User: The target is an SCP2 domain-containing protein from Actinomycetota, with this sequence: MSPGSGSESVAEPSGITALIDGLVRQNLRRDPTRRLLRADVVTIEAVDADVSVSILPSDGGIAVVDGRDPGARVVVSASSTKLLELAGAPLRFGLPDVFSRAGRAVIGDLLARRIRVRGLVRHLGTVRRLTVLLSAR

The starting minibinder has this sequence: SREERERALEAADREVREIARIGDLIQRDLEAARDRENSSDEGRDHYERTRRAADLFSRLAGERLLEILEEVERLL

Here is the predicted structure of the unmutated complex.
């Protein structure tokens, strides 16, 4: 049972939650060093699908749960397509690689607010760890 | 049990429908990118990024669908 969610009424589970959970599990299998620190509670909002997913550290791993977490220190909001573009973007030091066209496109999306990251500056460490955790690369 | 099996099938159906809905949203973005991007290098690059996003979705969705089928089969 996830904190802050109505998980008892799992009458309408989010498909994006399952996809993110799968990505996290795959990434941890191939790269166990990807992890969140104790306070890294994040919410991802797929605004086109009107769905939110929260990711948080848990005993022995990482929990991916439906819904917003009121304690999230970082909230990422974008369309489903932009979230997947971000997951596929080349990284340098855990951030979009500005020496690549795809990495520069992510920076442009942030400036144009097609990708919004609440807490980006204040919690940059969390953002870097989240970006690495969810990277398909 | 029969009750557990029926509940699992209902949950699987809901998840598949939600995954398909997200796929539809991505497909619409891909088609829009294709329609607008035939005329410039920037447009082609945008299309390539959208296509890579769609490809990633297809892989994750496919893997999840296989997991769903395996779980349902185990309960039958």
């Amino acid at each position: 049972m996830s904190p802050g969610s109505g998980s008892e009424s799992v009458a309408e589970p989010s498909g994006i939650t399952a996809l993110i959970d799968g990505l996290v599990r795959q990434n941890l299998r191939r790269d166990p060093t990807r992890r969140l620190l104790r306070a890294d509670v994040v919410t991802i909002e797929a605004v086109d699908a009107d769905v939110s997913v929260s990711i948080l550290p848990s005993d022995g791993g990482i929990a991916v749960v439906d819904g917003r977490d009121p304690g999230a220190r970082v909230v990422v909001s974008a369309s489903s397509t932009k979230l997947l573009e971000l997951a596929g973007a080349p990284l340098r030091f855990g951030l979009p690689d500005v020496f690549s066209r795809a990495g520069r496109a992510v920076i442009g999306d942030l400036l144009a607010r097609r990708i919004r990251v609440r807490g980006l500056v204040r919690h940059l460490g969390t953002v870097r760890r989240l970006t690495v955790l969810l990277s398909a690369r | 049990s029969r009750e557990e099996r029926e509940r699992a099938l209902e949950a699987a159906d809901r998840e598949v429908r939600e995954i398909a809905r997200i796929g539809d949203l991505i497909q619409r973005d891909l088609e829009a990118a294709r329609d607008r991007e035939n005329s410039s290098d920037e447009g082609r690059d945008h299309y390539e990024r959208t296509r890579r996003a769609a490809d990633l979705f297809s892989r994750l969705a496919g893997e999840r669908l296989l997991e769903i089928l395996e779980e349902v089969e185990r309960l039958l």

Where does it sit?

Advisor: Its two helices lie across a mostly helical site. Target L19, L23 and L84 form a hydrophobic patch, bordered by polar and charged residues such as R25, Q26, D48, T81, E85 and R101. All structures and outcomes here come from computation, with no experimental measurement.

User: What does N38G do in the binder's first helix?

Advisor: The variant ranks better and becomes the parent sequence. Neither asparagine nor glycine holds a contact with the target here, so the effect is probably indirect. Elsewhere, binder A11 and R14 reach target E12, the latter through a salt bridge, while binder I22 leaves target I16 and binder R49 leaves target A102.

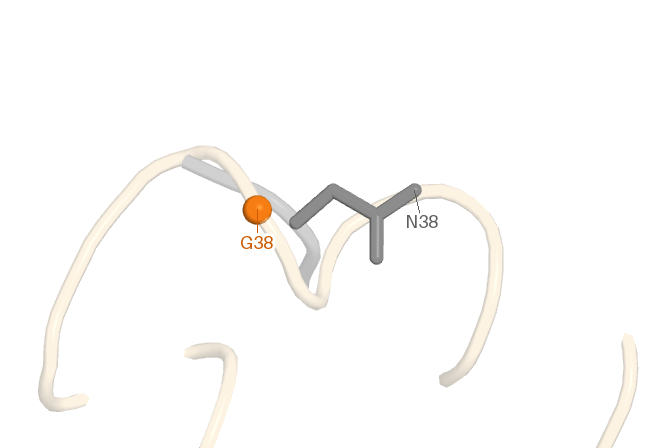
N38G, with no target residue near enough to draw; close-ups show old side chains gray, new ones orange and target residues blue. Each close-up shows one of several predicted models, with close polar atoms joined by dashes; the discussion ignores those that don't recur across predictions.

User: What about E15L, E18L and F57W together?

Advisor: They rank far worse, with no reliable pose. In the parent sequence, binder E15 touches target A18, binder E18 hydrogen-bonds to the target G15 backbone, and binder F57 rests on target L19 and L84. Leucine cannot form that side-chain bond and tryptophan may crowd the patch, but the effects cannot be separated.

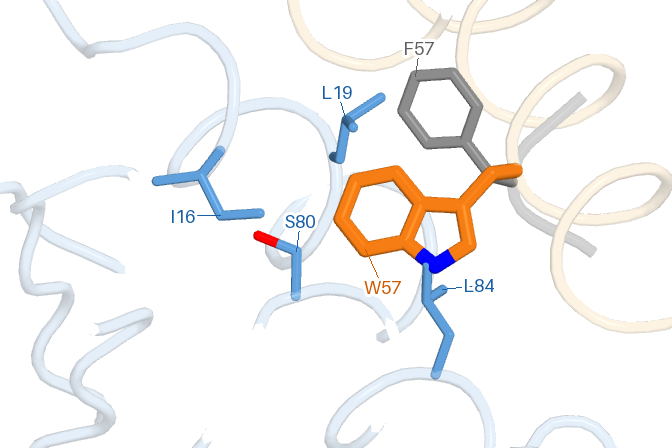
F57W overlaid on the earlier pose, with target I16, L19, S80 and L84.

User: And T50V, in the second helix?

Advisor: This ranks far worse, and no convincing pose emerges. Binder T50 only grazes target T81 and E85. Valine is similar in size but replaces a hydroxyl with a methyl, which may suit those polar neighbors poorly. Such light contacts do not explain so large a drop, though.

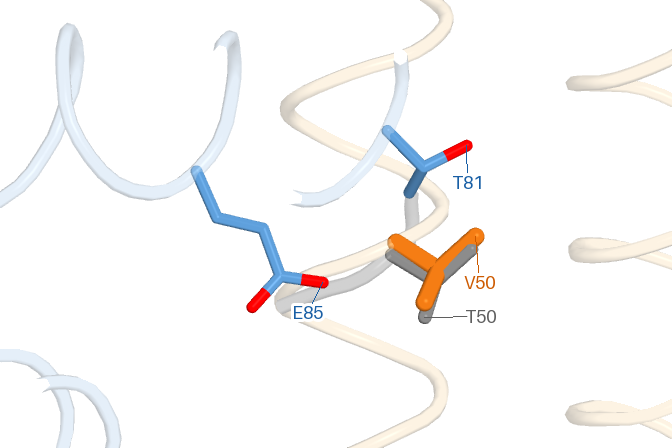
T50V overlaid on the earlier pose, with target T81 and E85.

User: How does E18S fare?

Advisor: It ranks better, so S18 joins the parent sequence. Serine keeps glutamate's contact with target S14 and its hydrogen bond to the G15 backbone, though it no longer packs against G15. A short, neutral side chain plausibly makes that bond more comfortably. Binder R14 takes over from A11 in packing against target E12.

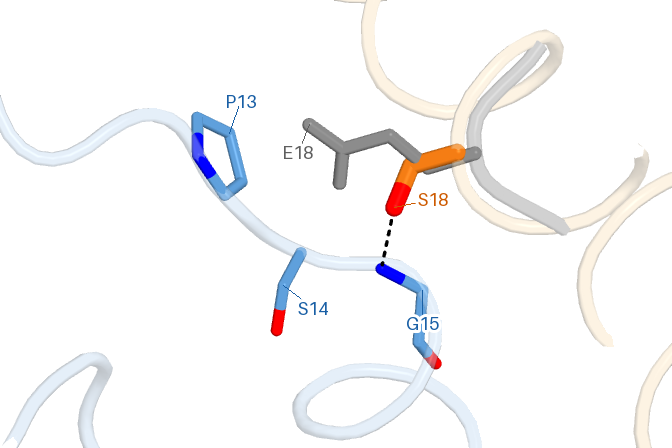
E18S with target P13, S14 and G15.

User: What happens with A53G?

Advisor: The variant ranks worse. Binder A53, in the second helix, nestles against target L84 and E85, whereas glycine only brushes L84. Removing the methyl probably leaves a gap, and glycine also tends to destabilize helices.

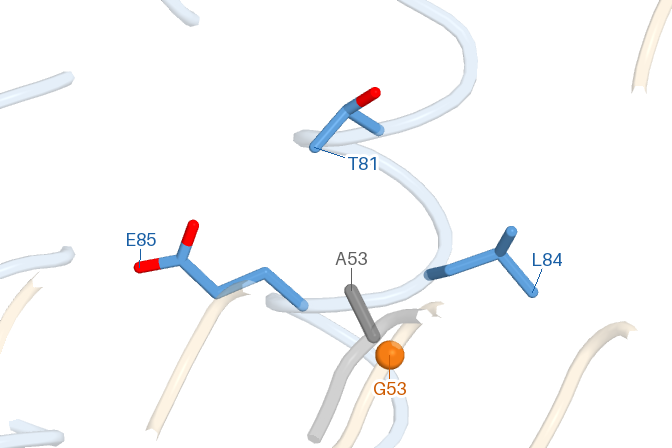
A53G with target T81, L84 and E85.

User: And E15D?

Advisor: It ranks about level and is not kept. Binder E15 skims target P13 and A18, while the shorter aspartate settles against A18. Binder I19 and L56 gain packing, but R14 loses its salt bridge to target E12 and S18 its hydrogen bond. These changes may offset each other.

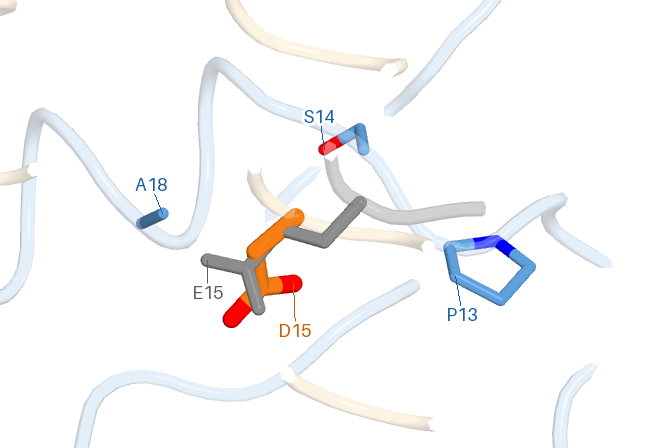
E15D with target P13, S14 and A18.

User: What comes of D29N, R59E and E63G?

Advisor: The combination ranks far worse. On the first helix, N29 keeps aspartate's hydrogen bond to target T81 and removes a like charge near target D48, but loses packing on T81. On the second, R59E gives up a hydrogen bond to target Q26, and E63G removes a light touch there. Losing hold of Q26 may matter, though no edit is isolated.

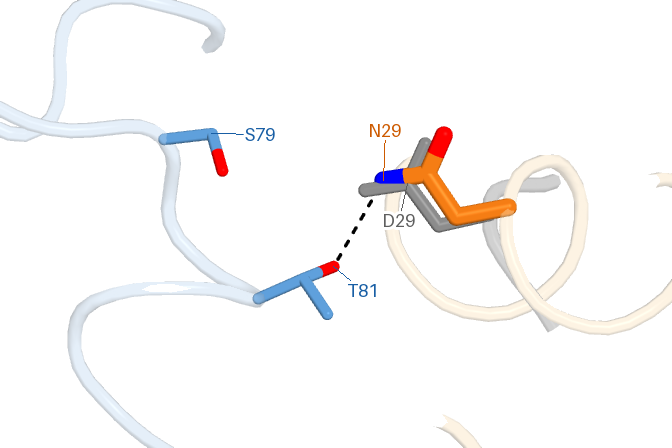
D29N with target S79 and T81.

User: Does A11R change anything?

Advisor: The ranking is essentially unchanged, and the parent sequence stands. Neither side chain at this early first-helix position makes a lasting target contact, so the added charge apparently finds no partner.

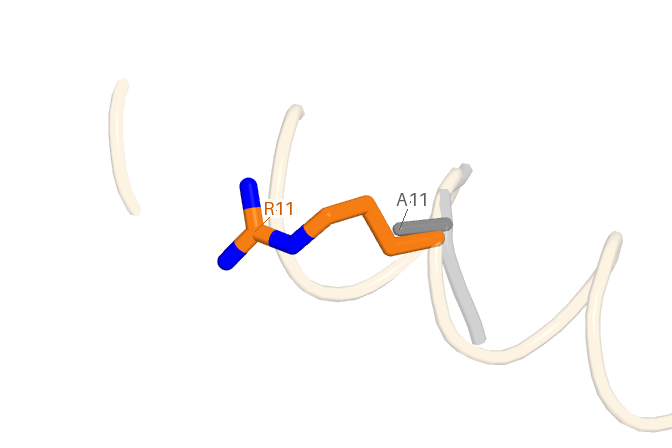
A11R, with no target residue near enough to draw.

User: What about A53F?

Advisor: It ranks far worse and has no dependable pose. Alanine sits directly against target L84 and E85, where an aromatic ring probably has no room. Since glycine also ranks worse, the space appears to suit a methyl group.

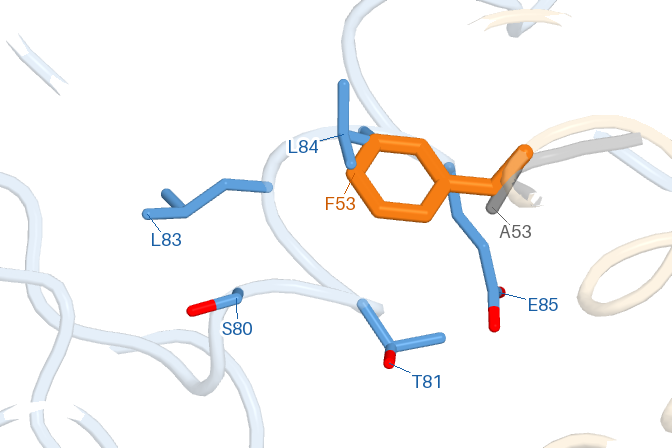
A53F overlaid on the earlier pose, with target S80, T81, L83, L84 and E85.

User: How do A11R, I26V and E73R do together?

Advisor: They rank better, and all three enter the parent sequence. Binder I26 packs against target L84, while the smaller valine only grazes T81 and L84. Binder positions 11 and 73 have no stable target contact before or after, and binder R64 leaves target A18. The contacts do not explain the gain. A11R alone makes little difference, but the other two edits remain entangled.

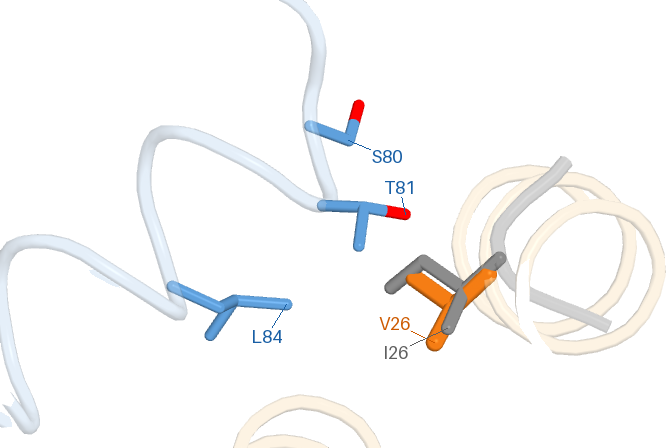
I26V with target S80, T81 and L84.

User: And L25F, R49F and A61I?

Advisor: This variant ranks far worse, without a trustworthy pose. In the parent sequence, binder L25 lies on target D48 and A49, and binder A61 is just within reach of target L19. Binder R49 forms a salt bridge with target E85 and leans on A102 and A105. Phenylalanine cannot replace that charge pair, and added bulk at 25 or 61 could also contribute.

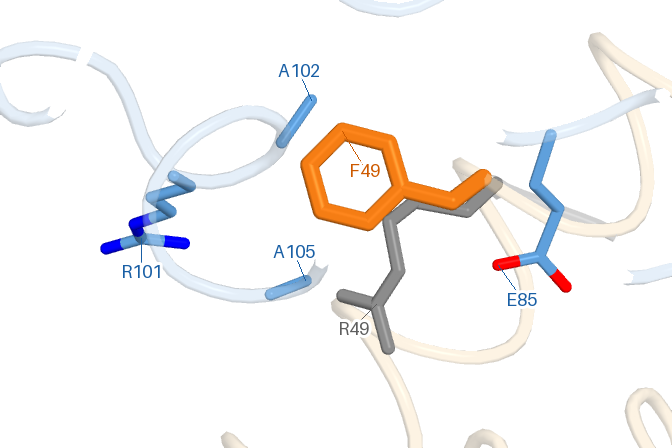
R49F overlaid on the earlier pose, with target E85, R101, A102 and A105.

User: What does D29K do?

Advisor: It ranks far worse. Although lysine could in principle complement target D48, it forms no salt bridge and loses aspartate's hydrogen bond to target T81, keeping only the packing. Binder A53 also comes off target E85. The hydrogen bond seems to outweigh the cost of neighboring negative charges.

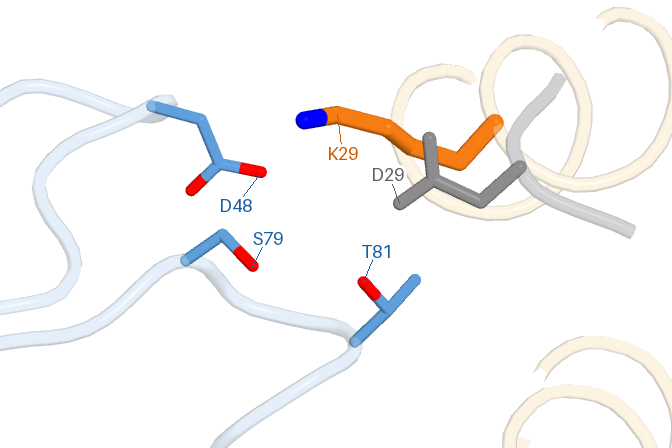
D29K with target D48, S79 and T81.

User: And D29E?

Advisor: That also ranks far worse. Glutamate keeps the charge but holds no target contact, so the bond to target T81 disappears. The pose shifts, and binder E63 loses the hydrogen bond it makes to target Q26 in the parent sequence. Side-chain length evidently matters here, down to one methylene.

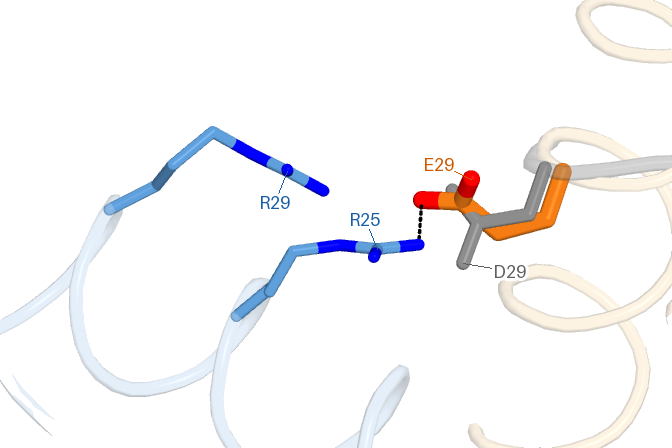
D29E with the old binder overlaid on the new pose, beside target R25 and R29.

User: What about S18T, D29H and L56V?

Advisor: Together they rank far worse, leaving the pose uncertain. They alter binder S18's link to the target G15 backbone, D29's link to target T81, and L56's packing on target L84 and A136. Position 29 is a suspect given its other replacements, but valine may also be too short at 56.

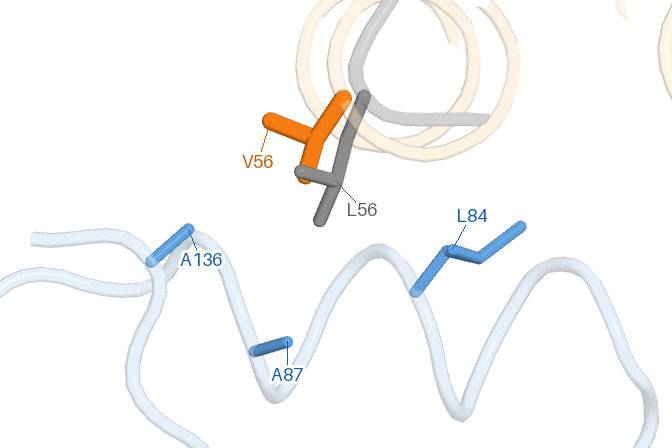
L56V overlaid on the earlier pose, with target L84, A87 and A136.

User: How do R14A, E15D and E37R fare?

Advisor: The ranking hardly moves, so none is kept. Binder A14 touches target P13 in place of arginine's salt bridge to E12. Binder position 15 trades a faint contact with target A18 for faint ones with S14 and G15, and position 37 stays off the interface. New contacts, including a hydrogen bond from binder R64 to the target A18 backbone, may compensate for the salt bridge.

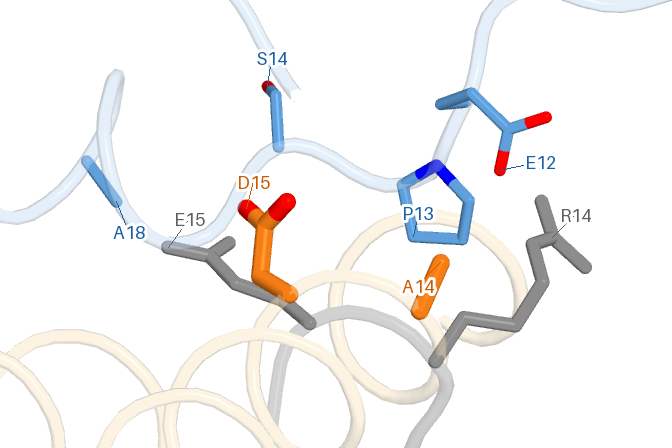
E15D and R14A with target E12, P13, S14 and A18.

User: What happens with I19K, L56F and L60R?

Advisor: They rank far worse, and no credible pose results. In the parent sequence, binder I19 skims target G15, L56 covers target L84 and A136, and L60 meets target L23. Placing a charged arginine against the hydrophobic patch is a likely cost, though the other edits may share the blame.

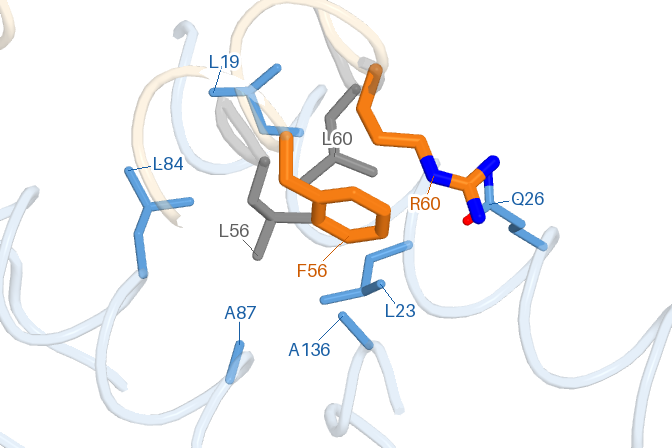
L60R and L56F overlaid on the earlier pose, with target L19, L23, Q26, L84, A87 and A136.

User: And D45Y, L56F and L60I?

Advisor: This set ranks far worse too. Binder Y45 keeps aspartate's packing on target R101 and adds a hydrogen bond to the A102 backbone. Binder F56 retains target L84 and A136 and spreads onto L23 and A87. However, binder I60 loses L23 and only brushes target L19 and L84. Extra contacts need not mean a better fit, and the original leucine pair may simply match this surface more closely.

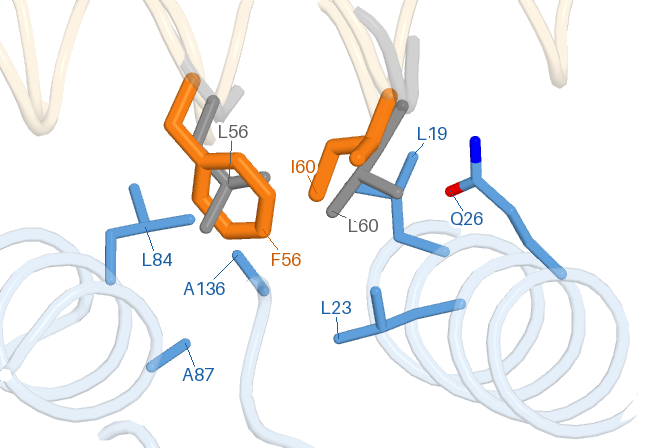
L56F and L60I with target L19, L23, Q26, L84, A87 and A136.

User: What of T50N, F57M and A61Y?

Advisor: The variant ranks far worse. Each position keeps its partners: binder 50 grazes target T81 and E85, 57 packs on target L19 and L84, and 61 grazes L19. Yet the pose shifts, parting binder A53 from target E85 and binder E63 from target Q26. Altered side-chain shapes may reseat the second helix, but the contacts identify no culprit.

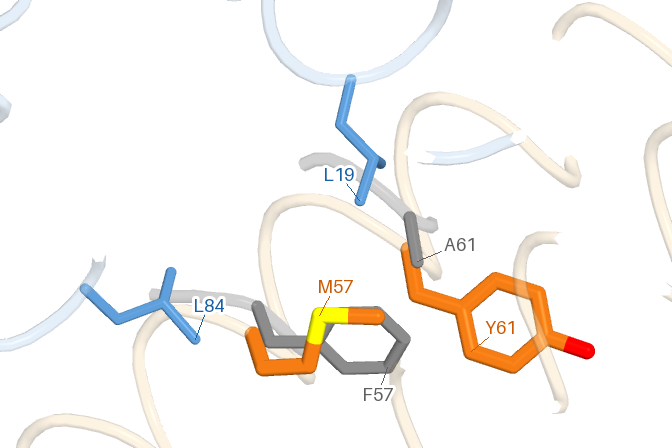
F57M and A61Y with target L19 and L84.

User: How about E15D, V26L and E63I?

Advisor: They rank far worse. Binder D15 skims target A18 as glutamate does, and L26 presses more fully than valine on target T81 and L84. Binder I63 cannot form glutamate's hydrogen bond to target Q26. E15D is roughly neutral alone in an earlier parent sequence, so the lost bond or crowding at 26 is the likelier cause.

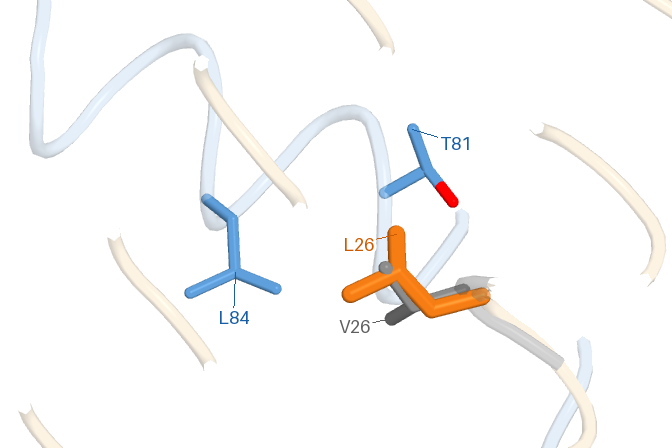
V26L with target T81 and L84.

User: Which design is best overall?

Advisor: The one carrying A11R, E18S, I26V, N38G and E73R ranks far better than the start and has a confident predicted interface. Its sequence is: SREERERALERADREVRSIARIGDLVQRDLEAARDREGSSDEGRDHYERTRRAADLFSRLAGERLLEILEEVRRLL

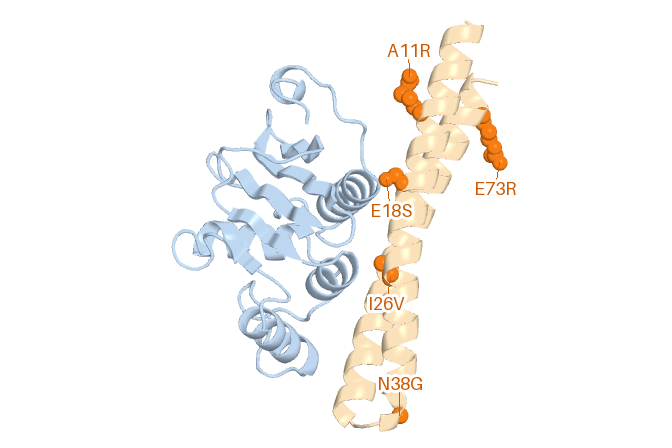
The final complex, with the target pale blue, the binder pale orange and side chains that differ from the start as orange spheres.

User: What does this target want from a binder?

Advisor: The predictions favor a closely fitted hydrophobic center, with binder L56, F57 and L60 covering target L19, L23 and L84, and alanine at 53 against L84 and E85. These first three positions change only in combinations, so their individual preferences are less certain.

Around that center, the predictions favor short polar side chains: aspartate at binder 29 for target T81, serine at 18 for the target G15 backbone, and threonine over valine at 50. The best design also pairs binder R49 with target E85, E63 with target Q26, and E67 with target R25. Binder 11, 14 and 15 appear more forgiving.

The predictions argue against glycine or a large ring at 53 and longer side chains at 29. More tentatively, they disfavor charge or extra bulk on the hydrophobic patch, and giving up the polar links to target Q26 and E85.